# Fitting a minibinder to a Paenibacillus metallophosphoesterase family protein

Consider one aspartate, a charged residue flanked by valine and isoleucine on the face of a helix. It belongs to our target, a metallophosphoesterase family protein from Paenibacillus.

Here is the target: MHDIAVLSDIHSNRHALEAVLRDIDARGIRTVVNLGDSLFGPIDPAGTAELLMQRPDMIHIRGNCDRYLLQDDMDSPTFRHAKPLLGNEALRWIASLPSKPPFVPGARTTPTPSATGGQ

And our starting minibinder, 65 residues long: SPPKYRILVYGVSGLSHEEYDEILKEFEKEAKSPEDYERMVEKLREEMKEEAERTPVPHEEYYLN

The predicted pose of the binder on its target:
Amino acid sequence: MHDIAVLSDIHSNRHALEAVLRDIDARGIRTVVNLGDSLFGPIDPAGTAELLMQRPDMIHIRGNCDRYLLQDDMDSPTFRHAKPLLGNEALRWIASLPSKPPFVPGARTTPTPSATGGQ
Amino acid sequence: SPPKYRILVYGVSGLSHEEYDEILKEFEKEAKSPEDYERMVEKLREEMKEEAERTPVPHEEYYLN
């Protein structure tokens, strides 16, 4: 039996990410999937990005909220707080991530695209 | 037949992005100065750190064949 850890909705909480990664590592789990929504939040966007970028062994997916940080501006106090705390390296990292495939109403039973590709 | 995979699911944050937006909007309304706003945000950071230290385990497990 193979263990897979799936995490999501970090929302810039570096401390929660650290606690979760410690539990994953203590369990010896080698396959780890981050479903995204990692950096959009007021807690510690830069520290969260640094930790995730140091883990290329994980599968990282860009969430909808992570995409907000790629916009120039957004009428959101979370955006106004988080965007200035992220450097170009972190923004390029977000931009490099695959995203979830879009929902297509009435889609046939074709296989879902991989975590790396979208469509 | 016995399952081949166990999926351990971690919801990492204690709050949604909408909840953070609502909290920060209230801080913007209540703060008497930029320094007061920063103090409110730092208190939120401390609270979320303390919460994270109390609940590090997976929320759900799934089994697949």

The binder's first strand pairs with the target's first strand, while two binder helices rest against nearby loops and helices. Every structure here is computer-generated, and every effect on binding is predicted from those structures, not measured.

## Round 1: Y to R at position 5, R to M at position 6

On the binder's first strand, Y5 touches target H2, and R6 forms a salt bridge with target D3. If these changes go ahead, predicted binding roughly matches the working design, so we keep the original.

Binder R5 hydrogen-bonds to the target's H2 backbone, and M6 lies against target D3. That salt bridge seems replaceable.

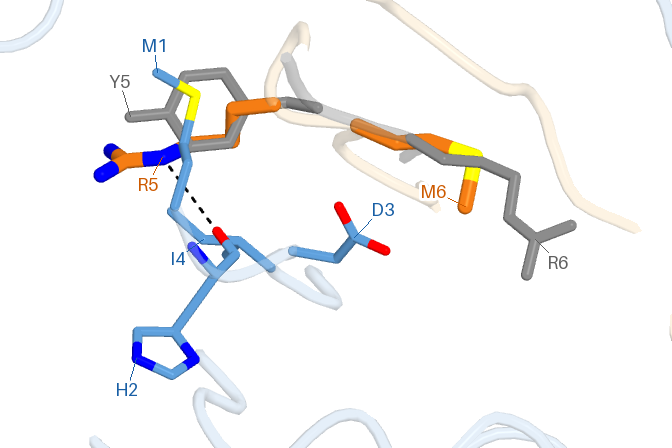
Y to R at position 5 and R to M at position 6, with old side chains gray, new ones orange, and target M1 through I4 blue. Only one of the repeated predictions is pictured each time, with dashes for its possible hydrogen bonds; the discussion ignores those that don't recur across predictions.

## Round 2: V to I at position 12, L to K at position 24

Binder loop residue V12 nestles among target L7, I10, A16, L17 and V20; L24, on the first helix, meets target P42, P77 and T78. The pair is expected to lower affinity sharply.

Binder I12 keeps only target I10 and V20 and loses the backbone bond to target S8, while K24 leaves both prolines. Crowding, misplaced charge or both could be responsible.

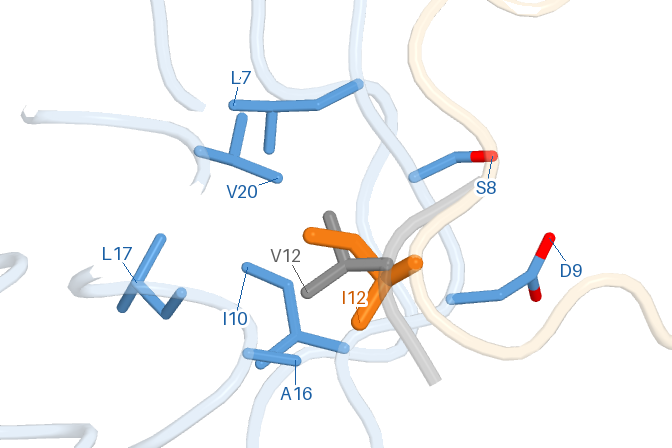
V to I at position 12, among target L7, I10, A16, L17 and V20.

## Round 3: D to E at position 21, V to P at position 57

On the binder's first helix, D21 hydrogen-bonds to target S76 and T78; loop residue V57 grazes target D23. The variant behaves as an improved binder in the model and becomes the working design.

Binder E21 keeps those bonds and also leans against target S76, while P57 settles against target V20 and D23. Longer reach or a stiffer loop may help.

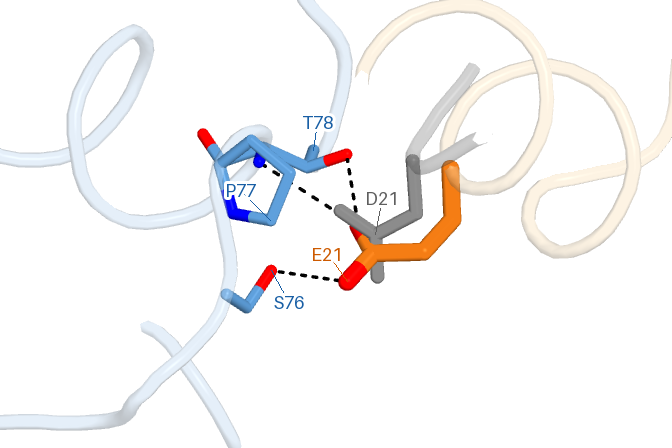
D to E at position 21, beside target S76, P77 and T78.

## Round 4: V to A at position 9, E to L at position 28

Binder strand residue V9 brushes target V6; helical E28 touches target P77 and forms a salt bridge with target R80. The pair appears to boost predicted binding, and we carry both forward.

Binder A9 remains marginal. Binder L28 loses the bridge but stays against target P77, whose nonpolar ring may suit leucine, and L24 gains target H81. We cannot credit either change alone.

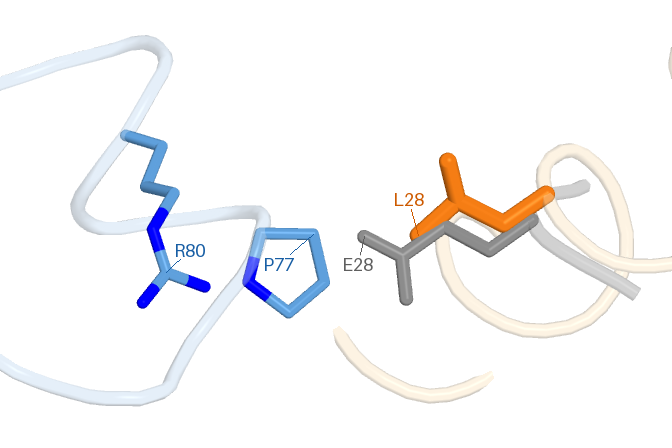
E to L at position 28, beside target P77 and R80.

## Round 5: K to T at position 4, E to I at position 21

Binder K4 pairs its backbone with target H2, and E21 bonds to target S76 and T78. Note the prediction here: much weaker affinity.

Binder T4 preserves the pairing, but the I21 side chain cannot hydrogen-bond and makes little contact, so it is the likelier cause.

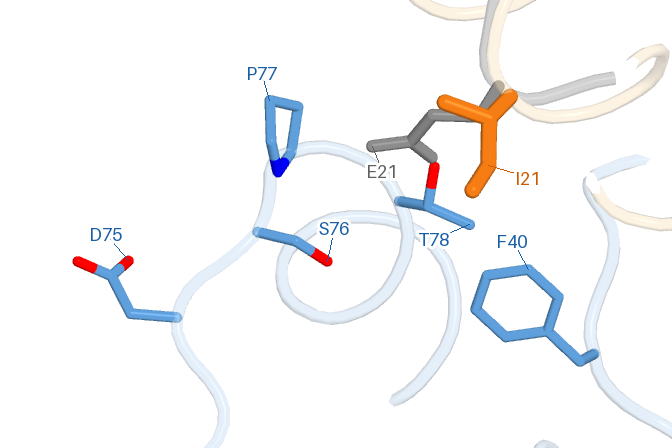
E to I at position 21, near target F40, S76, P77 and T78.

## Round 6: E to Q at position 26, K to A at position 32

Binder E26, on the first helix, and K32, in the following loop, have no lasting target contact. Our model estimates that binding hardly changes, so the working design stands.

Neither replacement engages the target, which probably explains the tolerance.

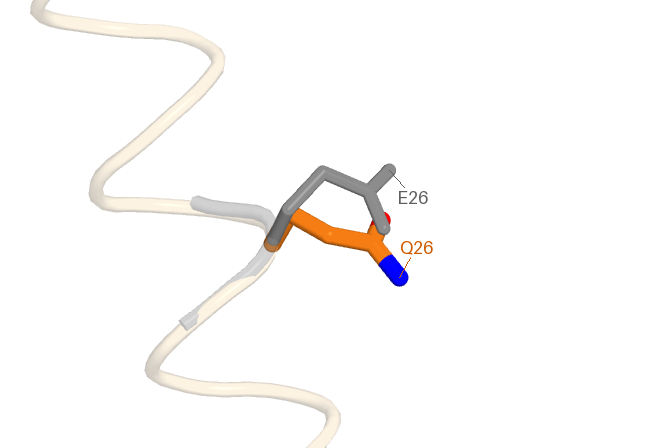
E to Q at position 26, with no target residue nearby.

## Round 7: S to P at position 1, K to R at position 43

Binder S1, at the chain's tip, and K43, on the second helix, lie outside the interface. With these changes, we expect the variant to match the working design, which we retain.

The new side chains likewise find no steady partner.

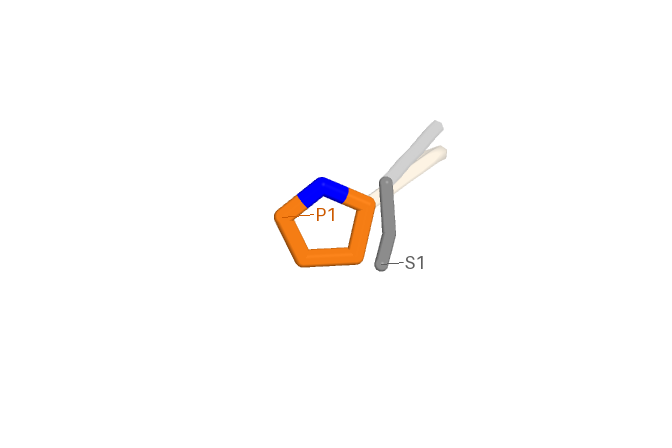
S to P at position 1, with no target residue in range.

## Round 8: E to Q at position 26, E to K at position 60

Neither binder E26 nor E60, on the second strand, holds on to the target. The pair is expected to leave affinity about intact and is not adopted.

Both replacements stay uninvolved, so charge here seems to matter little.

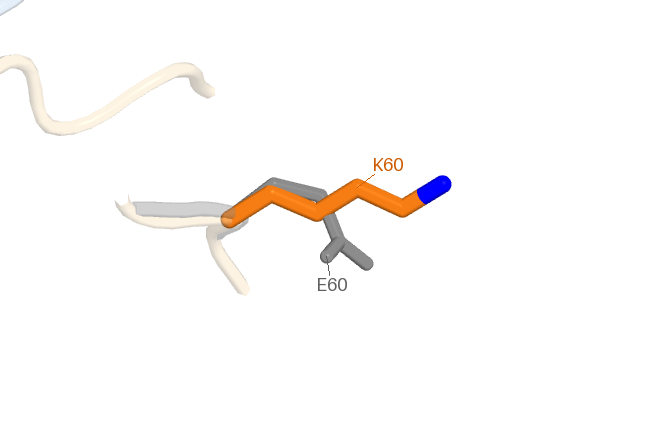
E to K at position 60, with no target residue close by.

## Round 9: S to K at position 13, L to E at position 28

Binder loop residue S13 hydrogen-bonds to the target's D9 backbone, and L28 rests on target P77. The modelled variant behaves as a compromised binder.

Binder E28 regains its bridge to target R80, but K13 lets go of target D9, and binder Y10 and V12 lose their backbone bonds to target S8. Fraying at the strand's end plausibly outweighs the bridge.

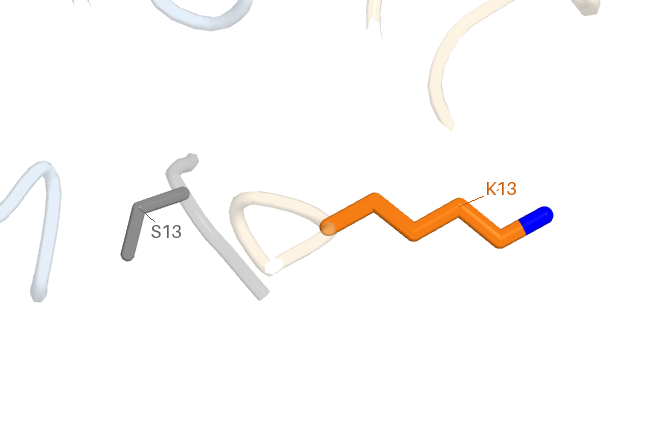
S to K at position 13, with the old binder laid onto the new pose and no target residue near enough to draw.

## Round 10: Y to I at position 10, Y to F at position 63

Binder Y10 lies across target V20 and I24 and hydrogen-bonds to target D23, our opening aspartate; second-strand Y63 touches target M1. The pair appears to compromise predicted binding.

Binder F63 keeps its contact. Binder I10 retains strand pairing and target V20 but loses target D23 and I24, suggesting that tyrosine's reach and hydroxyl matter.

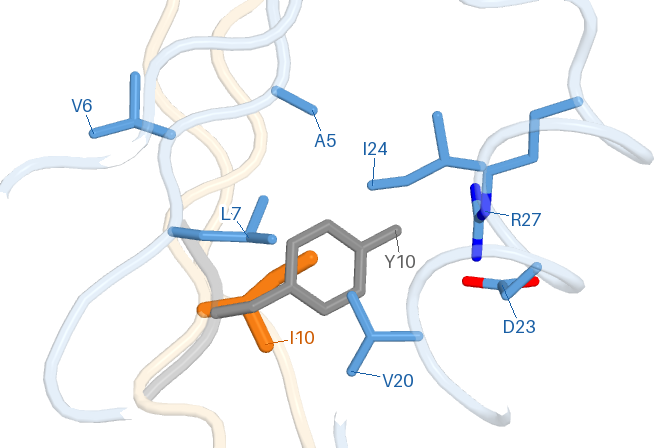
Y to I at position 10, facing target V20, D23 and I24.

## Round 11: I to W at position 7, L to G at position 8

On the binder's strand, I7 touches target V6, and L8 meets target D3, R27 and I29. For this pair, note a large drop in computed affinity.

Binder W7 reaches target I4, V6, V104 and T110, while G8 keeps only backbone bonds. Glycine probably leaves a gap and loosens the strand, though tryptophan's bulk may contribute.

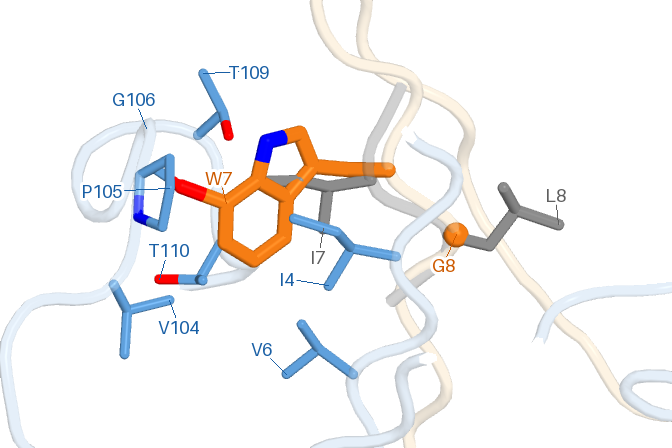
I to W at position 7 and L to G at position 8, near target I4, V6, V104 and T110.

## Round 12: Y to K at position 10, E to L at position 21

Binder Y10 bonds to target D23, and E21 to target S76 and T78. Our model estimates that binding is greatly diminished.

The variant cannot be placed reliably, so its contacts are unknown. Disturbing two separate anchors may be too much.

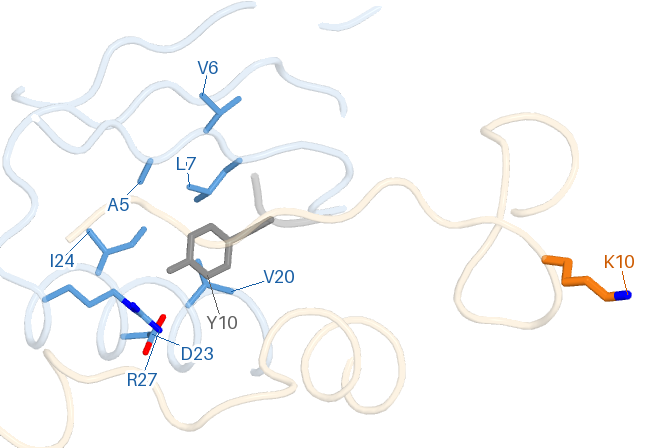
Y to K at position 10, laid onto the earlier design's pose beside target V20, D23 and I24.

## Round 13: Y to L at position 20, Y to W at position 37

On the binder's helices, Y20 touches target H11, P42 and I43, and Y37 hydrogen-bonds to target H81. If these changes go ahead, the working design remains by far the better predicted binder.

Binder L20 falls short of target I43. Binder W37 touches target H81 without the bond, and binder L24 and V41 lose that histidine. Either tyrosine's removal could explain the drop.

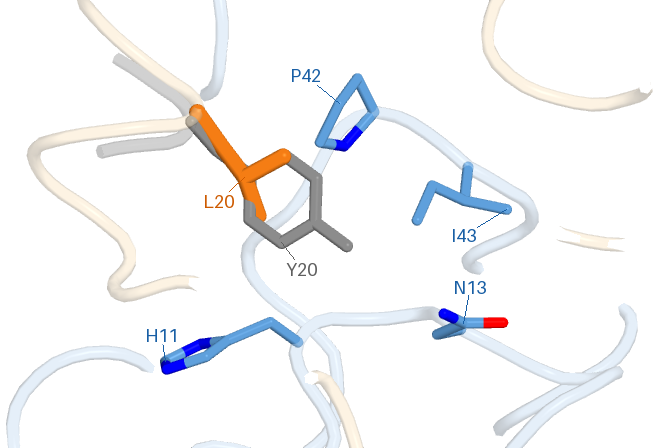
Y to L at position 20, beside target H11, N13, P42 and I43.

## Round 14: L to A at position 15, K to F at position 25

Binder loop residue L15 skims target H11, and helical K25 leans on target P77. The pair is expected to lower affinity.

Binder A15 stays peripheral and F25 still meets the proline. Although binder L24 loses target H81, the contacts offer no clear explanation.

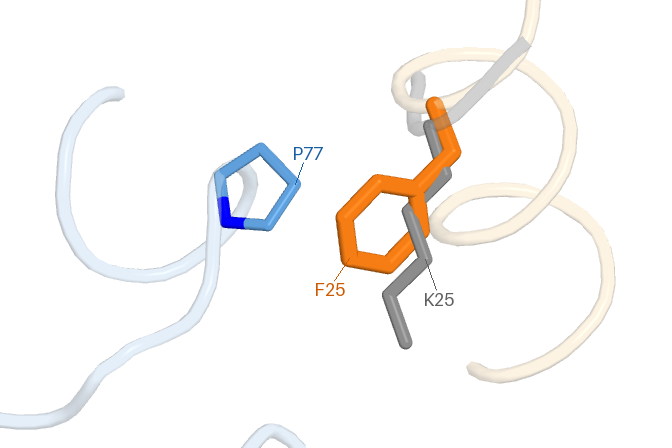
K to F at position 25, beside target P77.

## Round 15: E to D at position 21, Y to L at position 37

Binder E21 engages target S76, P77 and T78, while Y37 holds target H81. In the model, this variant behaves as a severely compromised binder.

Binder D21 keeps the hydrogen bonds but fits less snugly, and L37 loses the target altogether. Both losses may count.

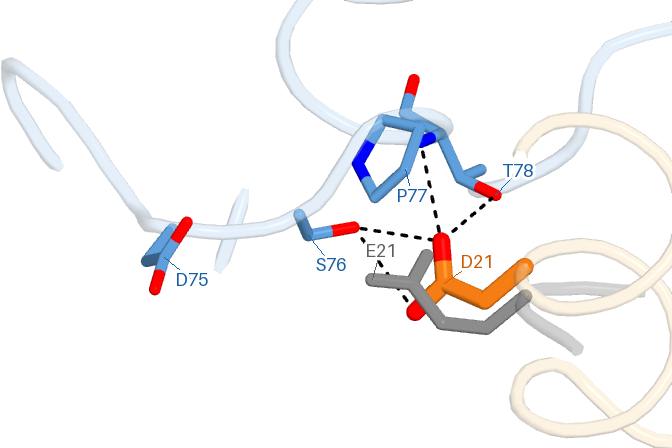
E to D at position 21, beside target D75 through T78.

## Round 16: L to Y at position 8, L to D at position 24

Binder L8 contacts target D3, R27 and I29; L24 sits among target P42, P77, T78 and H81. The pair appears to weaken predicted binding greatly.

Binder Y8 keeps the same partners. Binder D24 bonds to target T78 but loses target P42 and H81, and burying its charge is probably costly.

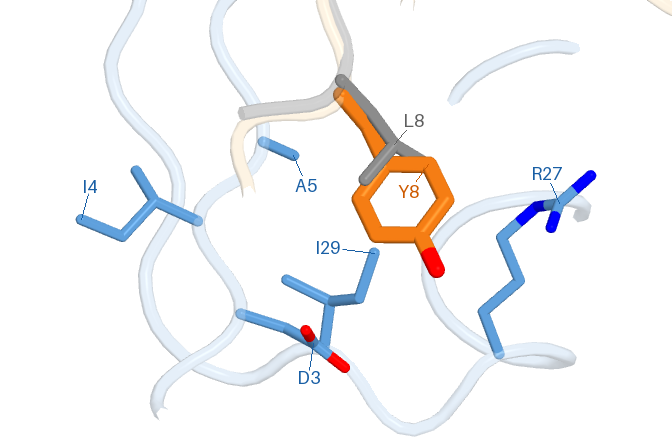
L to Y at position 8, near target D3, R27 and I29.

## What this target wants

The best design overall carries the changes from rounds 3 and 4: SPPKYRILAYGVSGLSHEEYEEILKEFLKEAKSPEDYERMVEKLREEMKEEAERTPPPHEEYYLN

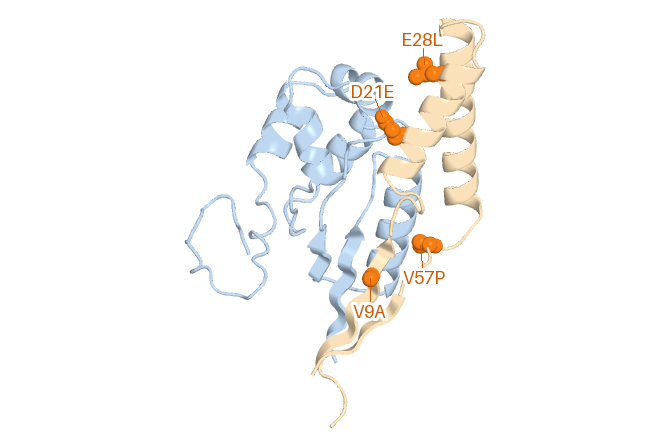
The final complex, target pale blue and binder pale orange, with side chains that differ from the start as orange spheres.

Because changes come in pairs, single-position lessons are inferences. The predictions favor a binder backbone paired along target H2 through D9, with leucine at position 8, tyrosine at 10 reaching target D23, compact valine at 12 and serine at 13.

On the helices, they favor tyrosines at 20 and 37, facing target I43 and H81, glutamate at 21 for target S76 and T78, and leucines at 24 and 28 around target P77. Alanine at 9 and proline at 57 accompany the predicted gains.

They disfavor glycine at 8, charge at 24, nonpolar residues at 21 and shortening the tyrosines at 10, 20 and 37. Changes away from the interface offer little, and the salt bridges to target D3 and R80 seem less valuable than close fit and well-placed hydrogen bonds.